# Editing a nanobody against a Runella DUF4382 domain-containing protein

Target, a DUF4382 domain-containing protein from Runella: MKKKVIYWFLITLLFNSSCHKNEKLDLVALSNQATLLKDGDATVQIFINHRDFFVPGLPFNTQVRVLPQSFKVSLMDSAKSNIEIELIKNNWNKTTPISFTLTNTTLGNPMVDQVIFMAGKLINEASQIGEGYILAEGKIEIKELTKARILIELEGNLTKPGTATIPENYVPIQGAIIIKRPKFTPDSSKDLILSLK

Starting nanobody: QVQLVESGGGSVQPGESLRLSCQASGRISDFASMAWYRQAPGKQRELVARIFVNGVTNYGDSAWGRFTISRDNTRNTVYLQMTSLNVEDTAVYYCNGRVGPGWGRPVAEDYWGRGTQVTVSS

Predicted structure:
Amino acid sequence: MKKKVIYWFLITLLFNSSCHKNEKLDLVALSNQATLLKDGDATVQIFINHRDFFVPGLPFNTQVRVLPQSFKVSLMDSAKSNIEIELIKNNWNKTTPISFTLTNTTLGNPMVDQVIFMAGKLINEASQIGEGYILAEGKIEIKELTKARILIELEGNLTKPGTATIPENYVPIQGAIIIKRPKFTPDSSKDLILSLK
Amino acid sequence: QVQLVESGGGSVQPGESLRLSCQASGRISDFASMAWYRQAPGKQRELVARIFVNGVTNYGDSAWGRFTISRDNTRNTVYLQMTSLNVEDTAVYYCNGRVGPGWGRPVAEDYWGRGTQVTVSS
Repeated sequence: MKKKVIYWFLITLLFNSSCHKNEKLDLVALSNQATLLKDGDATVQIFINHRDFFVPGLPFNTQVRVLPQSFKVSLMDSAKSNIEIELIKNNWNKTTPISFTLTNTTLGNPMVDQVIFMAGKLINEASQIGEGYILAEGKIEIKELTKARILIELEGNLTKPGTATIPENYVPIQGAIIIKRPKFTPDSSKDLILSLK
Repeated sequence: QVQLVESGGGSVQPGESLRLSCQASGRISDFASMAWYRQAPGKQRELVARIFVNGVTNYGDSAWGRFTISRDNTRNTVYLQMTSLNVEDTAVYYCNGRVGPGWGRPVAEDYWGRGTQVTVSS
């Protein structure tokens, strides 16, 4: 065997011996991936039930809508995975940090912030069978909001559609989304877009 | 294909109340959200209220504080309770059901009822 092949094999073995830690975000790697995207595309790292949920390295196309009362983004990859985020709060972009919390006490209360997060993927294309989740409780933060990029971080608990919204049905989520040079919808607020750095 | 049928529309006087119902032919828990939209003559269809499967609600500006969306999963019905009606509330009201991405579907899909007329006149 050549010297390079043996050396590579030993390095691979060392990496495999350290996999006892929980899944965690690697925002540096995610940011590096985002720099290589087409404008308007996103990189996503989302763990559902402590496992990567989407196809690794597959970019998402996006549509972003910004209004004085809401922030919405729709994401889809070429495998027909999808993410829908809608955050409803008057003047949501006027305070720092930009943060939205969903709890049982806010559920169905129109006088508080509304937080919608949905994620899904296609399991079987021939049968069109998918796997989907909706946020039952948690927090979504817009960590960066500029013309150059959007960084969203989220954590919480999901439930499946059609199941009771109770802790017994919850599945944990943690993740981040980076959108490169977001493309805003025509009905977005032009004043809000112009105000972005 | 799921069918949505609205009922409870009619003519009322300003200040009165009205309750709309939307009956689904299947389980409403299979939708990611259910909503009421309205369209007045010569205007664009606008969101009135939305309720998500997890109970989160979203209201349009015109409905804030006066209208309440609710659902009954056992009857597969979504309601819109309208109070303090005024002439500007005159419109056709449409029920919407959105199947979210991942609900056995690769993309979001909207289902619409035929609408029910609400007329507020003095």

The site lay mainly on the target's strands, where hydrophobic Ile116, Met118 and Ile134 met the nanobody's CDR loops, and polar Asn82 and Glu84 lay against CDR3. Numbering is sequential along each chain, rather than by an antibody scheme. All structures and outcomes here were computed, and none was tested experimentally.

Each candidate was built from the best design so far, called the reference, and compared with it. Edits always refer to nanobody residues.

## F52D

F52D lowered predicted affinity. In CDR2, Phe52 had rested against target Ile116, and the aspartate variant could not be placed reliably. A small, charged group probably suited this hydrophobic surface poorly.

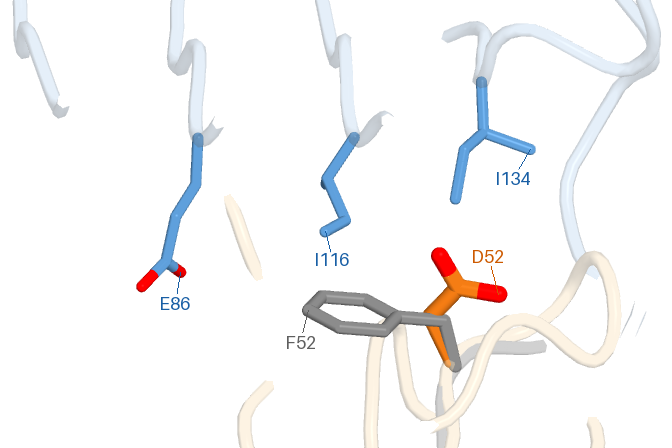
F52D laid onto the earlier pose near target Glu86, Ile116 and Ile134, with the old side chain gray, the new one orange and target residues blue. Dashes in these pictures mark polar contacts in a single prediction; the description keeps to bonds found in a majority of the models.

## N54Y

Predicted affinity fell with N54Y. Asn54 of CDR2 had touched target Leu107 and Ile134 and hydrogen-bonded to the backbone of Leu135. The variant's pose was uncertain, but tyrosine plausibly could not reproduce that short-reach bond.

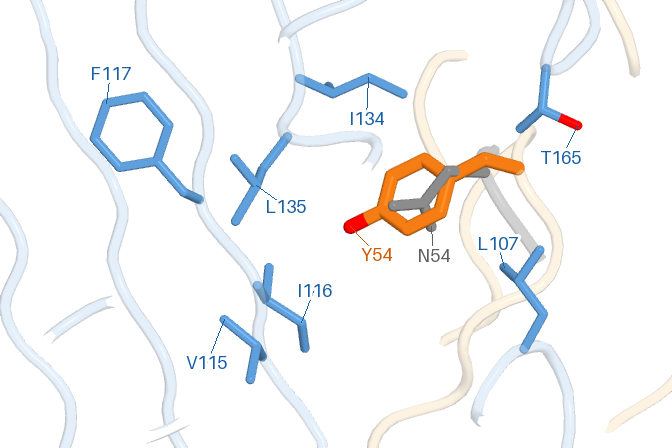
N54Y near target Leu107, Ile134 and Leu135.

## F52H/N54D/G104S

F52H/N54D/G104S also reduced predicted affinity, leaving no dependable pose. Histidine is more polar than phenylalanine, and aspartate lacks asparagine's hydrogen-bond donor, so both CDR2 contacts may have suffered. Gly104 in CDR3 had only grazed target Gln128 and Gly130. No single edit could be blamed.

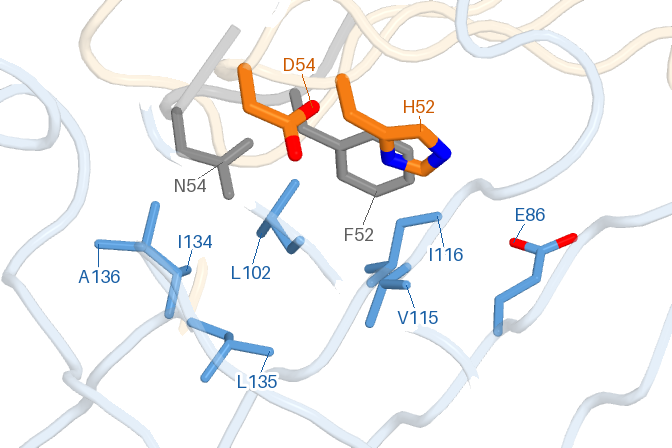
F52H and N54D near target Ile116, Ile134 and Leu135.

## G100F

With G100F, predicted affinity rose sharply. Gly100 in CDR3 had made no lasting contact, whereas phenylalanine packed against target Asn82, Ile83, Glu84, Met118 and Ala119, apparently filling unused space over the strands.

Elsewhere, nanobody Arg50 and Arg98 formed salt bridges with target Glu86 and Glu84, respectively, and nanobody Trp103 hydrogen-bonded to the backbone of target Ala119. Nanobody Asn54 and Pro106 lost their packing on target Leu107 and Lys80. This candidate became the reference.

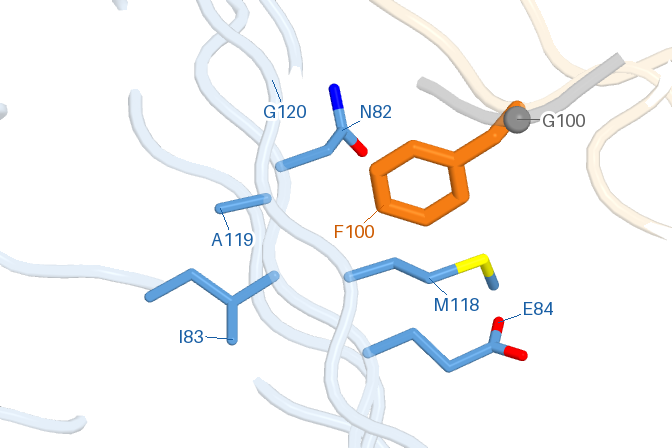
G100F among target Asn82, Ile83, Glu84, Met118 and Ala119.

## P101G

P101G brought predicted affinity down. Pro101 in CDR3 had leaned on target Asn82, while glycine only brushed Asn82 and Gly120. Nanobody Arg98 also ceased to lie near the like charge of target Lys72. In this version of the loop, glycine seemed to give up packing without enough in return.

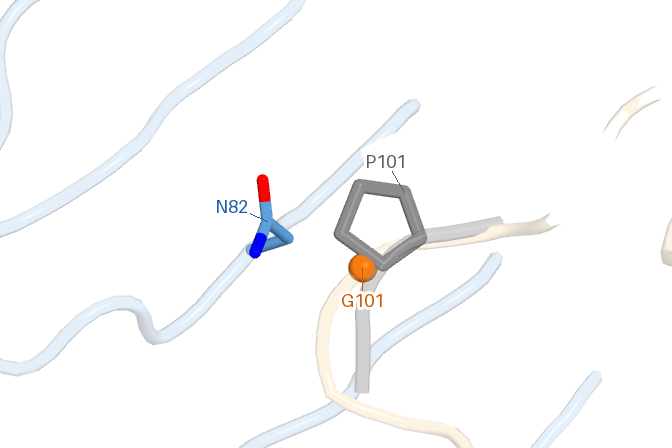
P101G beside target Asn82.

## R50Y/V53K/T57S

Predicted affinity dropped steeply for R50Y/V53K/T57S, and no convincing pose emerged. These CDR2 edits removed the charge that paired with target Glu86, put lysine where valine had packed on target Ile134 and Pro161, and trimmed a threonine that scarcely reached the target. The first two seemed likelier causes, though neither was isolated.

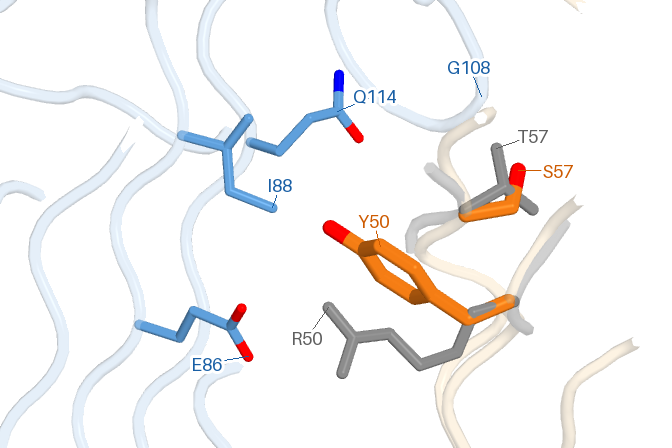
R50Y and T57S laid onto the earlier pose near target Glu86, Ile88, Gly108 and Gln114.

## R50N/F52L/N54V

R50N/F52L/N54V likewise caused a large fall in predicted affinity, with an unresolved pose. CDR2 lost the arginine paired with target Glu86, the ring lying on Ile116 and Met118, and the amide bonded to the Leu135 backbone. Any of these losses could have contributed.

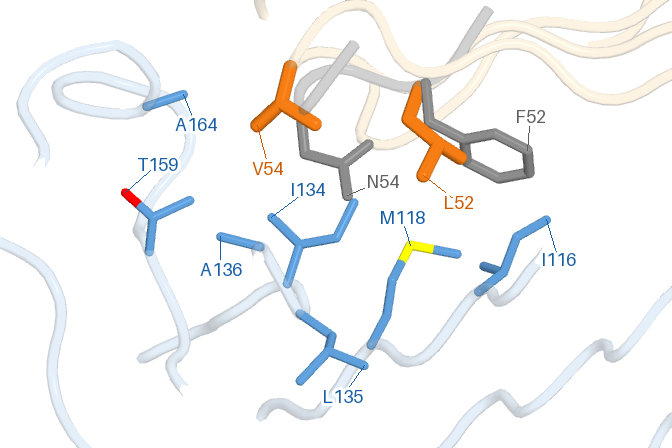
F52L and N54V near target Ile116, Met118, Ile134 and Leu135.

## R98G

Under R98G, predicted affinity fell. Arg98 in CDR3 had paired with target Glu84 while lying near positively charged Lys72; glycine made no stable contact. Nanobody Ser29 gained a backbone hydrogen bond to target Gly162, but nanobody Ala32, Arg50 and Trp103 lost their respective contacts with target Met118, Glu86 and Ala119. Such scattered losses suggested that glycine had loosened the loop's base.

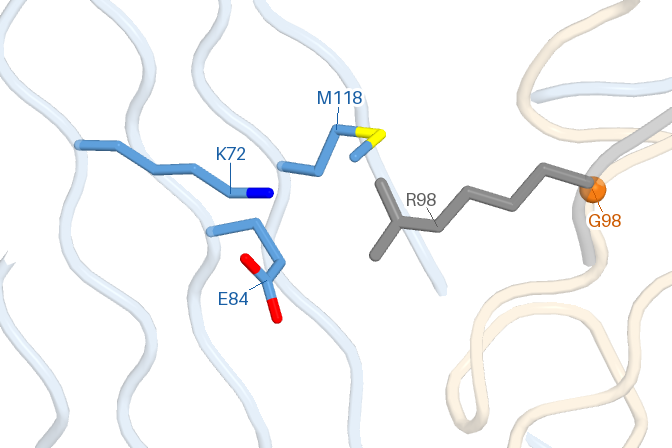
R98G near target Lys72, Glu84 and Met118.

## F100T

F100T cut predicted affinity heavily, and the nanobody could no longer be positioned with confidence. Threonine was probably too small to replace the ring's broad contact with the target strands around Ile83 and Met118.

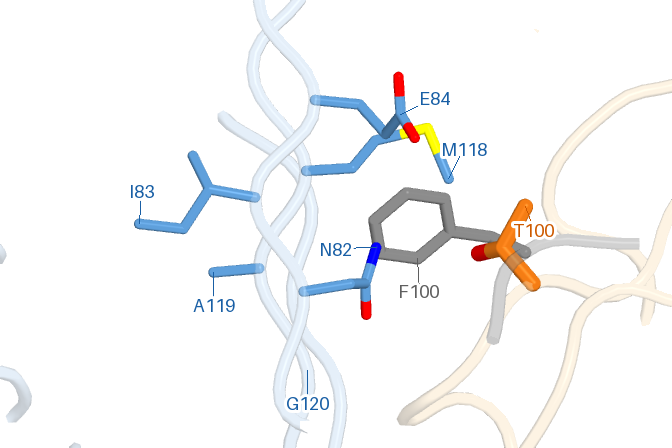
F100T near target Asn82, Ile83, Glu84, Met118 and Ala119.

## F100P

A large fall in predicted affinity followed F100P too. The pose shifted, and proline touched target Pro161 instead of the strands. Nanobody Trp103 lost its packing on target Met118 and Ile134 and its bond to Ala119, suggesting that Phe100 had helped seat the rest of CDR3.

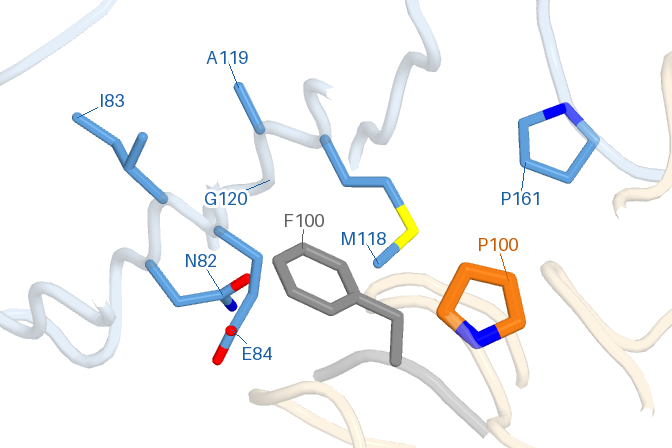
F100P with target Asn82, Glu84, Met118 and Pro161.

## R98A

R98A left predicted affinity about level, and the reference stood. Like glycine, alanine made no sustained target contact, so the salt bridge to target Glu84 appeared dispensable, perhaps because repulsion from Lys72 offset it. The contrast with R98G pointed to backbone flexibility as glycine's likely drawback.

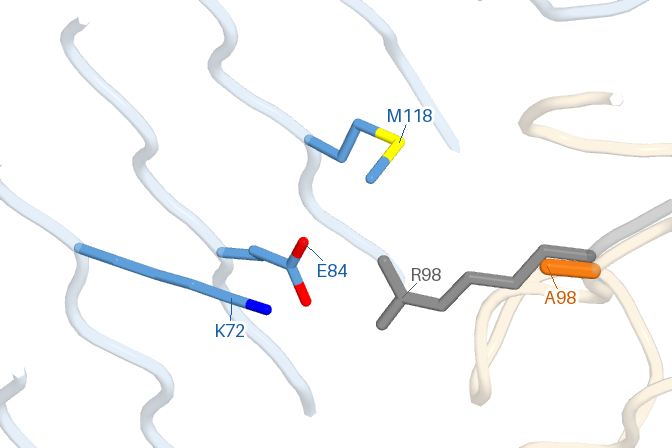
R98A near target Lys72, Glu84 and Met118.

## Y59F

Predicted affinity hardly moved with Y59F, which was not kept. Tyr59 in CDR2 had packed on target Pro110, and phenylalanine did not maintain the contact, which apparently contributed little.

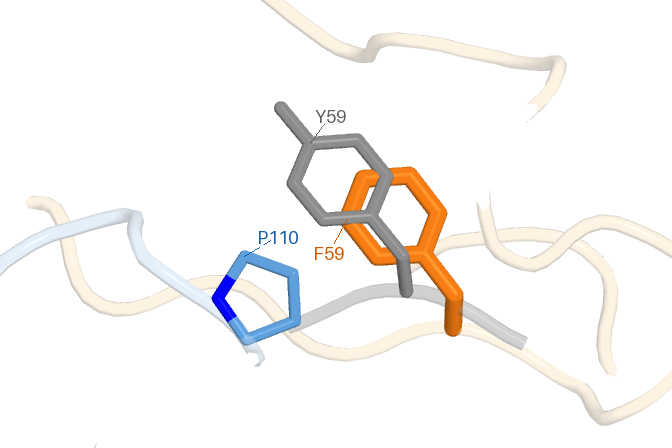
Y59F near target Pro110.

## R98Y/V107D/A108D

R98Y/V107D/A108D raised predicted affinity. Tyr98 hydrogen-bonded to target Glu84, replacing the salt bridge without placing a positive charge near Lys72. Positions 107 and 108, also in CDR3, had no persistent target contact before or after. The tyrosine offered a plausible explanation, but its share could not be separated from that of the aspartates. All three edits entered the new reference.

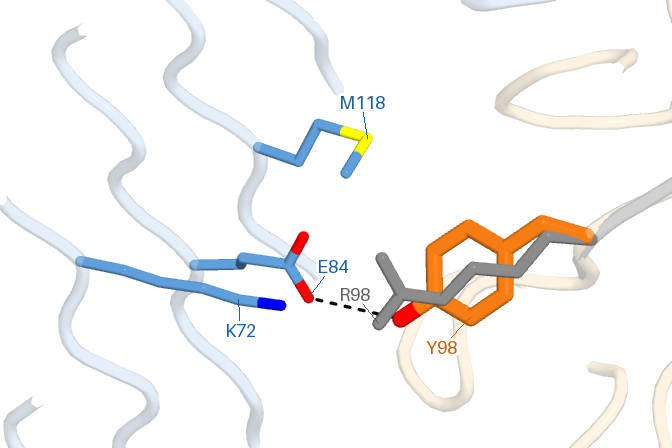
R98Y near target Lys72, Glu84 and Met118.

## G55N

G55N made no appreciable difference to predicted affinity and was set aside. In CDR2, Gly55 had skimmed target Leu107 and Gly108, and asparagine packed on Leu107. Added contact with this target loop seemed to offer little.

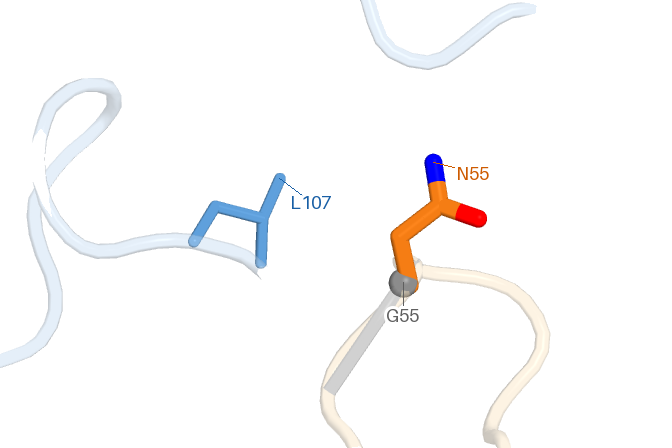
G55N beside target Leu107.

## G102H

Predicted affinity declined with G102H. Gly102 in CDR3 had formed a backbone-to-backbone hydrogen bond with target Lys121; the histidine's backbone bonded to Asn82 instead. Neighbouring Trp103 lost its bond to target Ala119 and its packing on Gly132 and Tyr133. The loop probably needed glycine's small size or conformational freedom to lie close against the target.

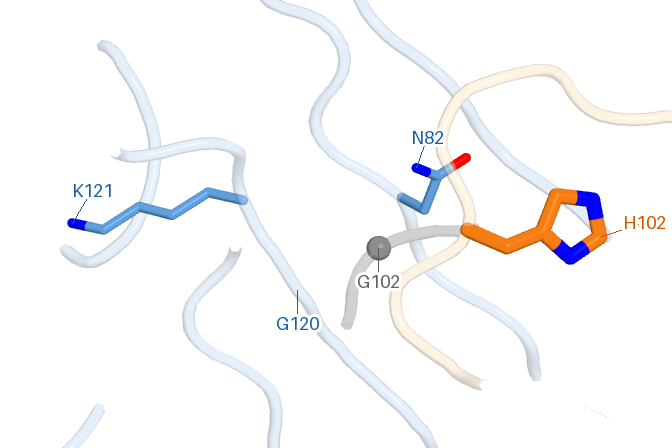
G102H near target Asn82, Gly120 and Lys121.

## P101G

Made on the reference carrying R98Y/V107D/A108D, P101G raised predicted affinity. Proline's packing on target Asn82 gave way to a hydrogen bond from the glycine backbone. Nanobody Asp107 now formed a salt bridge with target Lys80, and Asp108 hydrogen-bonded to Asn82, although Trp103 lost contact with target Tyr133.

Glycine's flexibility may have let the aspartates reach the target, a benefit unavailable when those positions held valine and alanine. This candidate became the reference.

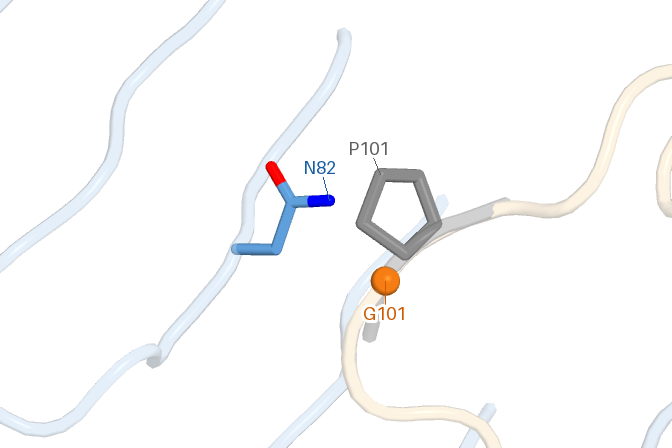
P101G next to target Asn82.

## The resulting design

The best design carried R98Y/G100F/P101G/V107D/A108D, all in CDR3. Its predicted affinity was far above that of the starting nanobody, and its interface was modelled with confidence.

Final sequence: QVQLVESGGGSVQPGESLRLSCQASGRISDFASMAWYRQAPGKQRELVARIFVNGVTNYGDSAWGRFTISRDNTRNTVYLQMTSLNVEDTAVYYCNGYVFGGWGRPDDEDYWGRGTQVTVSS

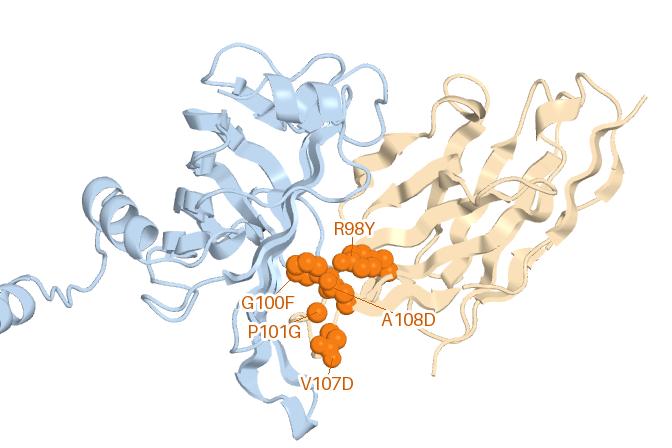
The final complex, with the target pale blue, the nanobody pale orange and side chains that differ from the start as orange spheres.

## What the predictions favored at this site

Above all, the predictions favored a large aromatic side chain at nanobody position 100, lying across target Ile83, Met118 and their neighbours; glycine, threonine and proline were far poorer. Beside it, Gly102 kept a backbone bond to target Lys121, and Trp103 covered target Met118, Ile134 and Pro161.

In CDR2, they favored keeping Phe52 on target Ile116 and Met118, and a compact amide, Asn54, at the target's Leu135 backbone. Retaining positive Arg50 opposite target Glu86 and hydrophobic Val53 against Ile134 also looked prudent, although both were changed only in combinations. The edits at nanobody positions 55 and 59 mattered little.

Along the target's polar stretch of Lys80, Asn82 and Glu84, the favored nanobody arrangement combined a neutral hydrogen-bonding Tyr98, acidic Asp107 and Asp108, and a flexible Gly101, which helped only once those other edits were present. The changes to avoid were aspartate at 52, tyrosine at 54, glycine at 98, a bulky histidine at 102 and loss of the ring at 100.